Mutating a minibinder against ribosomal RNA small subunit methyltransferase D

The target is bacterial ribosomal RNA small subunit methyltransferase D.

Target sequence: MRPSPGKVRETLFNWLQFETQGKTFLDLFSGSGALSFEALSRGAKQVTSVEKNTNAVHFLKQNKQLLKTDNLAIFKQDAFAFLNKKPKIPFDLILLDPPFNKNYLANALKLISKNDFIAIGGKIYIESEFEITMKFLKTHYLTKTNLSKQKKSGAVHYCLVETFI

Starting binder, the first template: NEKEKEMEKALKEAAKEFKEMIKKSGSLSSEEKRYKLMRFFFSKWDQLREKFGPIASKFFFKLFRLLLPVIQ

Predicted structure:
Amino acid sequence: MRPSPGKVRETLFNWLQFETQGKTFLDLFSGSGALSFEALSRGAKQVTSVEKNTNAVHFLKQNKQLLKTDNLAIFKQDAFAFLNKKPKIPFDLILLDPPFNKNYLANALKLISKNDFIAIGGKIYIESEFEITMKFLKTHYLTKTNLSKQKKSGAVHYCLVETFI
Amino acid sequence: NEKEKEMEKALKEAAKEFKEMIKKSGSLSSEEKRYKLMRFFFSKWDQLREKFGPIASKFFFKLFRLLLPVIQ
Repeated sequence: MRPSPGKVRETLFNWLQFETQGKTFLDLFSGSGALSFEALSRGAKQVTSVEKNTNAVHFLKQNKQLLKTDNLAIFKQDAFAFLNKKPKIPFDLILLDPPFNKNYLANALKLISKNDFIAIGGKIYIESEFEITMKFLKTHYLTKTNLSKQKKSGAVHYCLVETFI
Repeated sequence: NEKEKEMEKALKEAAKEFKEMIKKSGSLSSEEKRYKLMRFFFSKWDQLREKFGPIASKFFFKLFRLLLPVIQ
């Protein structure tokens, strides 16, 4: 399991500096919650964290209680099981930081688009071990997308994807 | 071992750094302190993972436990 460098997280929230306040986030592979808690600290209306690891979920719950926030929903669940259910309300931002070299991104993107997880005009953040291309997105995401931001830091590729429907 | 001793020294220095940061921040609400803890924790954790590599994973919860009392 590779770390998300602090520079990557800082860059993401600089990209989102006018798009975090009041928005709903889905953190599908949240781990101990680095991205989830950063989004909350910057004014996200709600963050939904999905994580199957017991120790990570325990840490998320402890820190939700410490922060005294009602704006974090925690699901101890497999990410794909979560994505196979239609959400009550689609998300403004979806954070995809799955374990590397497991080929999880393709299936996640397909399910997100198939089951209407993203709100109109919503964006998807992706961290990956390979460069995300428009060909990859067109192959695995069912509706129109655009790569609006893309960077690399060491072995980590990361990007922001715009959706339209 | 020597890397673990160096890591433990780094954790104590992080706690001292956080304590000074909280003191210098003046009048903070409990909510503001809790968010500063979370932001500092993950930032420092990223730095320690980069510096110490895989051995750092053994100290994830220890770092958090050293920082938490600073805001209580």

All structures and changes in binding described here are predicted by computation, and none has been measured.

The first mutant is R34Y/F41M/F42V. Binder R34 lies along target L66, L67 and K68, F41 touches target F59, and F42 covers target S32, G33, A34 and F37. The mutant is expected to be a much weaker binder and is dropped. It cannot be placed reliably on the target, so contacts offer no explanation.

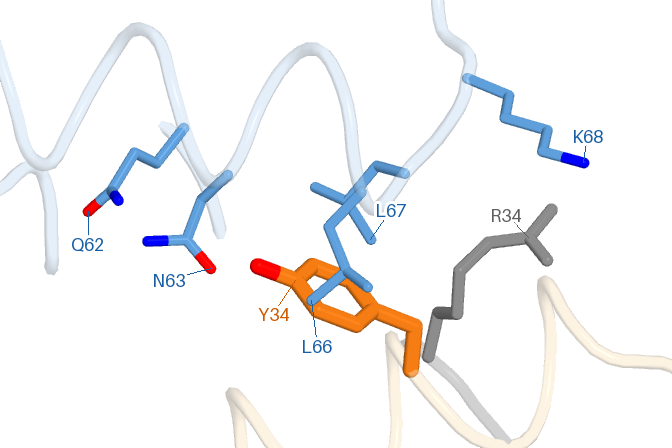
R34Y, laid onto the template's pose near target L66, L67 and K68, with the old side chain gray, the new one orange and target residues blue. The close-ups each come from a single predicted structure, whose polar contacts are dashed; the text counts only contacts that most of the models share.

In L37F/M38I/D46N, binder L37 starts out grazing target L66, M38 sits against target F37, N63 and L67, and D46 makes a salt bridge with target R9. A weaker binder is expected, and the template stays. The pose is uncertain, but neutral asparagine cannot keep a salt bridge, which may contribute.

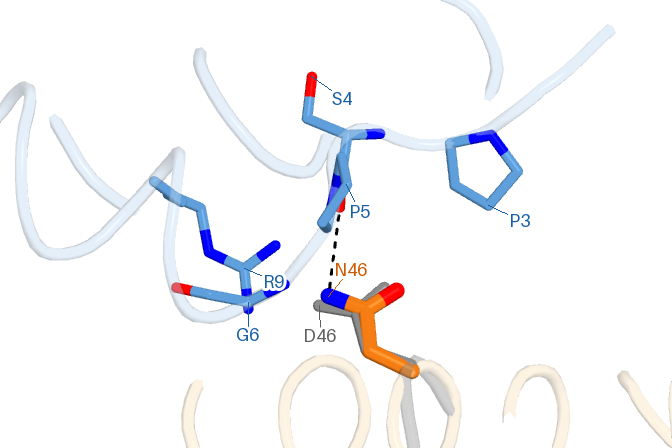
D46N beside target P5, G6 and R9.

F64H changes a ring on the binder's third helix that rests on target F59 and N63. This is expected to be a much stronger binder and becomes the template. Histidine keeps both contacts and adds a hydrogen bond to N63. A polar ring probably suits a site that is part aromatic and part amide.

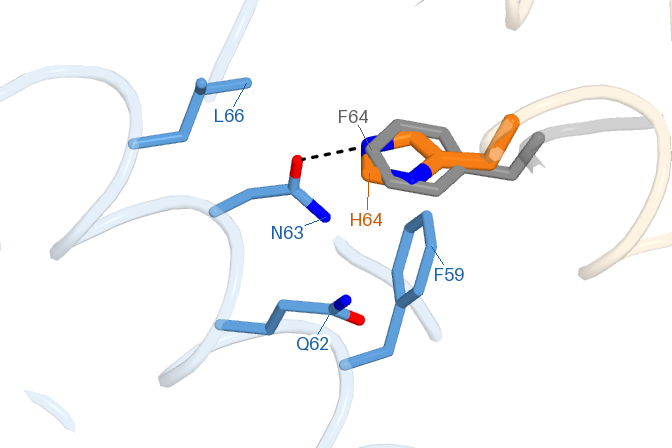
F64H beside target F59 and N63.

Next comes R39K/F41W/H64K. Binder R39 pairs with target E38 and hydrogen bonds to target S41, while F41 and H64 both meet target F59. The result is expected to be a much weaker binder and is set aside. K39 keeps the salt bridge without the hydrogen bond, W41 extends to target N63, and K64 bonds to N63 but leaves F59. Losing the ring at 64 is one plausible cost.

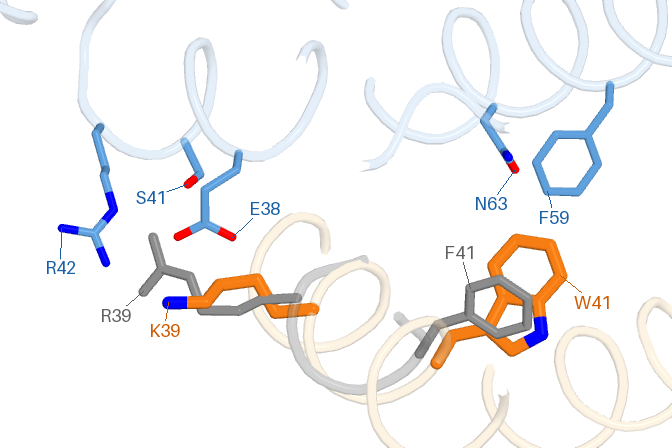
R39K and F41W with target E38, S41, F59 and N63.

R34A shortens an arginine that hydrogen bonds to the backbone of target L66 and lies near target K68. The mutant is expected to be a stronger binder and is carried forward. Alanine still touches target L66 and L67, so relief from charge repulsion with K68 may outweigh the lost bond.

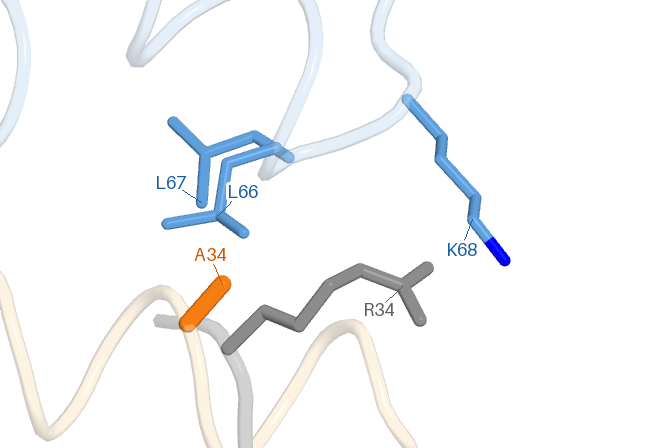
R34A beside target L66, L67 and K68.

E31V/F60V/H64N alters the binder's contacts with target K68 (E31), S32 and F59 (F60), and F59 and N63 (H64). Expected to be a much weaker binder, it is not kept. V31 only brushes target L67, V60 loses steady contact, and N64 hydrogen bonds to target Q62 in place of N63. Removing both rings beside F59 probably loosens this patch.

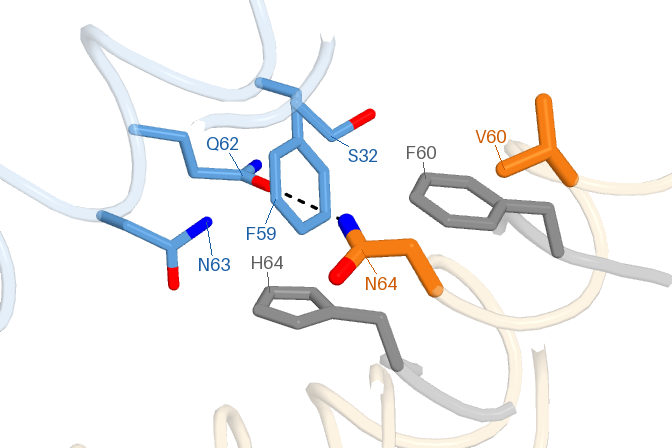
H64N and F60V with target S32, F59, Q62 and N63.

In R49I/G53L/F60W, binder R49 and G53 scarcely reach target M1, while F60 spans target S32 and F59. The prediction is for a much weaker binder, so the template stands. W60 keeps both partners, and I49 and L53 make no lasting contact. The contacts explain little, though the binder's loop may need glycine's flexibility.

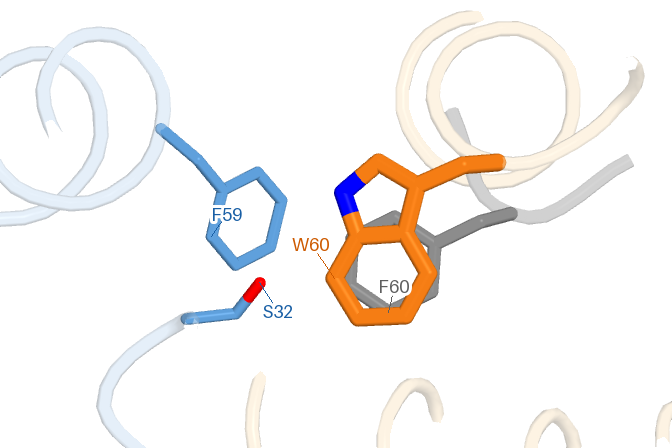
F60W beside target S32 and F59.

E31K reverses the charge of a binder residue lying against target K68. It is expected to be about as strong a binder as the template, which is retained. The lysine only skims target L67 and K68, suggesting that this contact contributes little.

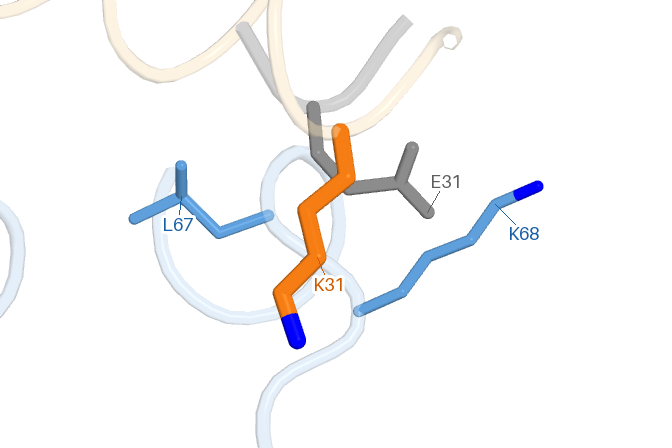
E31K near target L67 and K68.

M38T/R39K/F41W changes binder M38, now against target F37, F59 and N63, along with the R39 bridge to target E38 and the F41 contact with F59. This mutant is expected to be a much weaker binder and is discarded. No trustworthy pose emerges, but threonine may be too small and polar for position 38.

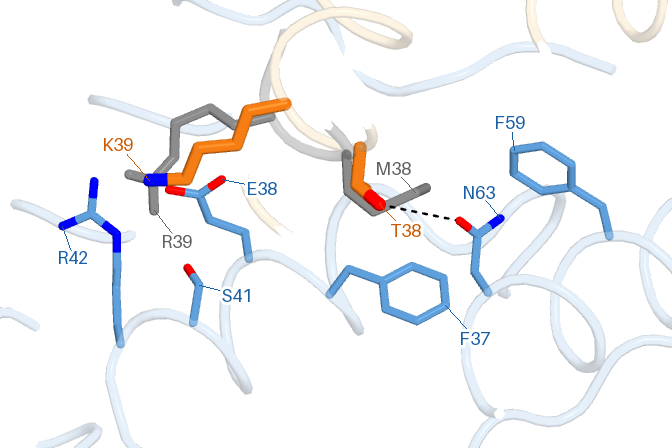
M38T and R39K with target F37, E38, S41 and N63.

R39W/D46G/F61M replaces the binder's partners for target E38, R9 and F59, respectively. A much weaker binder is expected, leaving the template in place. W39 leans on target F37 and E38, G46 hardly reaches target P3, and M61 moves to target N55 and H58. Both salt bridges vanish, a likely cost, and glycine may also destabilize the helix.

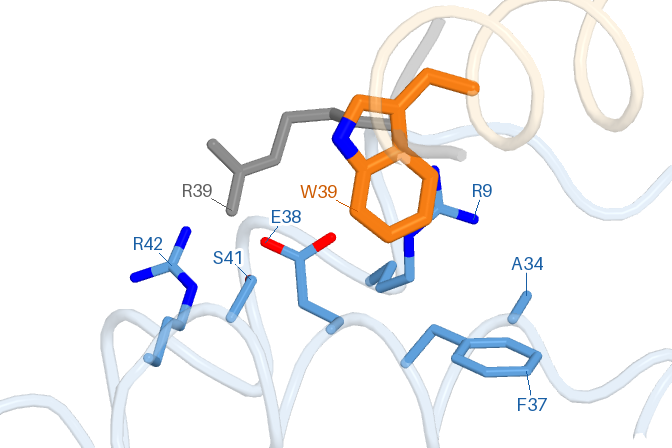
R39W near target F37, E38 and S41.

In A34G/Y35K/F61M, binder A34 starts against target L66 and L67, Y35 against target L40, S41 and L67, and F61 against target F59. The combination is expected to be a much weaker binder and is dropped. G34 nearly loses contact, K35 keeps only L67, and M61 stays on F59. Glycine in a helix, or a charge beside leucine, could be responsible.

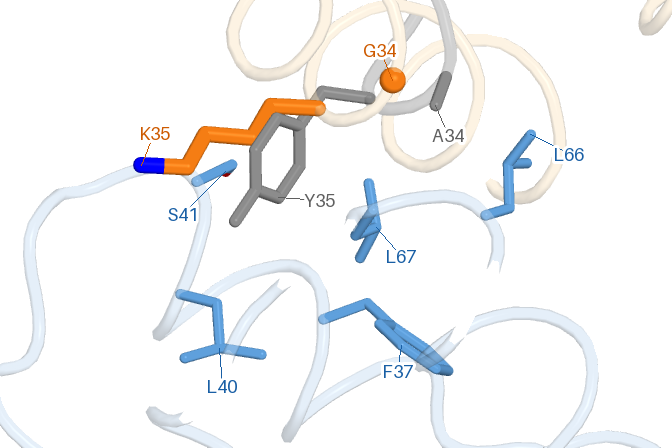
Y35K and A34G with target L40, S41, L66 and L67.

M38I/S43K/F61Y revisits binder M38, on target F37, F59 and N63, together with S43, at the edge of target R9, and F61, on F59. It is expected to be a stronger binder and takes over as the template. I38 keeps F37 and N63 and trades F59 for target L67, K43 remains peripheral, and Y61 holds F59. Isoleucine may fit this hydrophobic patch better, but none of the mutations is tested alone.

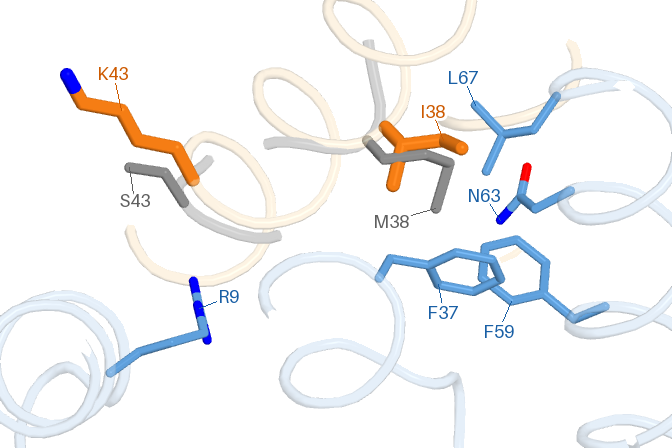
M38I and S43K with target R9, F37, N63 and L67.

Y35M/F42A/L68W alters binder Y35 on target L40, S41 and L67, F42 on target S32, G33 and A34, and L68 on target L66. This one is expected to be a much weaker binder and is left behind. The binder shifts, with M35 meeting target F37 and L67, W68 adding target Q62, and A42 making only glancing contact. Alanine probably leaves bare the surface the ring covered.

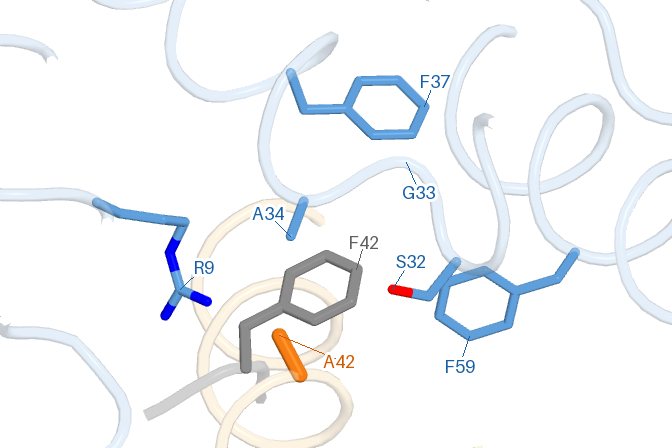
F42A near target S32, G33, A34 and F37.

I38S changes only the binder side chain nestled among target F37, N63 and L67. A much weaker binder is expected, so isoleucine stays. Serine merely grazes F37, which suggests that the position needs hydrophobic bulk.

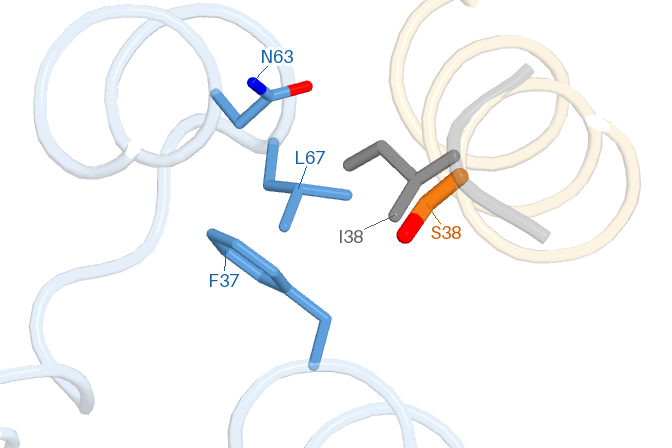
I38S beside target F37, N63 and L67.

In D46N/R49K/L68F, binder D46 initially bonds to target R9 and the G6 backbone, R49 brushes target P5, and L68 rests on target L66. The mutant is expected to be a much weaker binder and is not adopted. N46 loses both bonds, whereas K49 stays marginal and F68 keeps L66. The missing carboxylate is the likeliest cause.

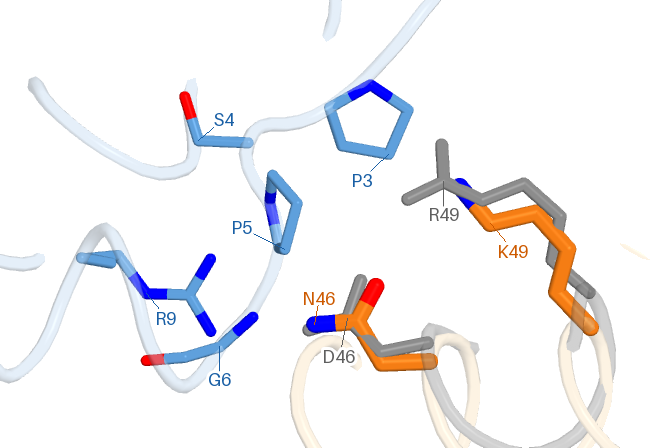
D46N and R49K with target P3, P5, G6 and R9.

Next is S30A/Y35A/R39K. Binder S30 skims target K68, Y35 lies on target L40, S41 and L67, and R39 bonds to target E38 and S41 near the positive target R42. This is expected to be a stronger binder and becomes the template. The new side chains make little or no contact, but binder E31 now meets target K68 and binder F42 reaches target F37. Better seating, less repulsion or alanine's preference for helices may help, though the contacts do not settle it.

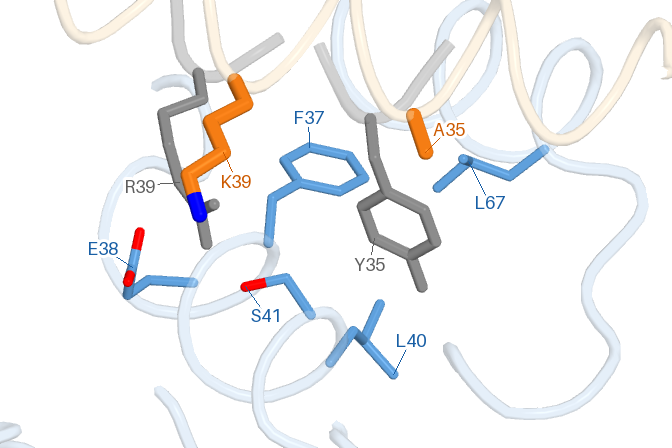
Y35A and R39K with target E38, L40, S41 and L67.

F41V removes a binder ring that touches target F59. The mutant is expected to be a weaker binder, and the template is unchanged. Valine makes no consistent contact, probably because it is too short.

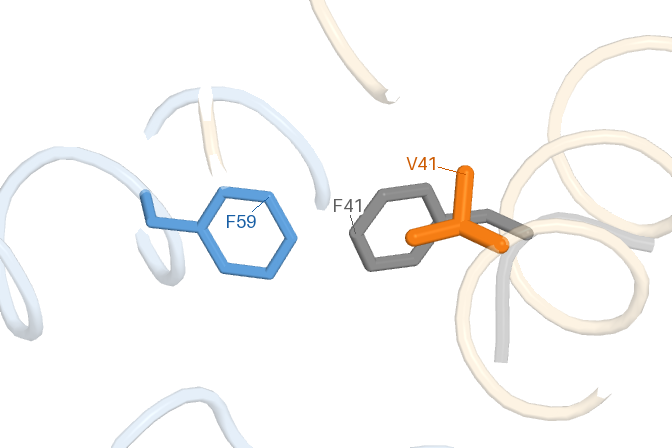
F41V beside target F59.

The best design carries S30A/R34A/Y35A/M38I/R39K/S43K/F61Y/F64H. Its interface is confidently modelled, and it is expected to be a much stronger binder than the starting design.

Final sequence: NEKEKEMEKALKEAAKEFKEMIKKSGSLSAEEKAAKLIKFFFKKWDQLREKFGPIASKFFYKLHRLLLPVIQ

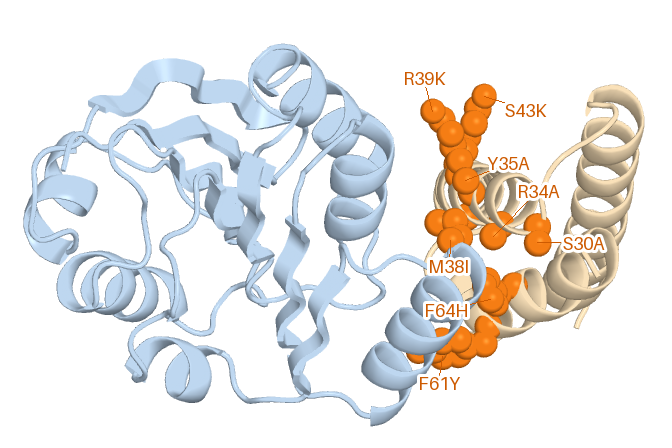
The final complex, with the target pale blue, the binder pale orange and side chains that differ from the start as orange spheres.

Against this target, the predictions favor a hydrophobic center on the binder's second helix, with isoleucine at 38 against target F37 and L67 and phenylalanine at 42 over target S32 to A34. They favor rings at binder 41, 60 and 61 around target F59, histidine at 64 to hydrogen bond with target N63, and aspartate at 46 to pair with target R9. Near target L66, alanine is preferred to arginine at binder 34, and leucine is retained at 68.

The predictions argue against a small polar residue at binder 38 or a short one at 41. Shrinking binder 42 or 60, neutralizing 46 and putting glycine into the helix also look unfavorable, although those changes appear only alongside other mutations.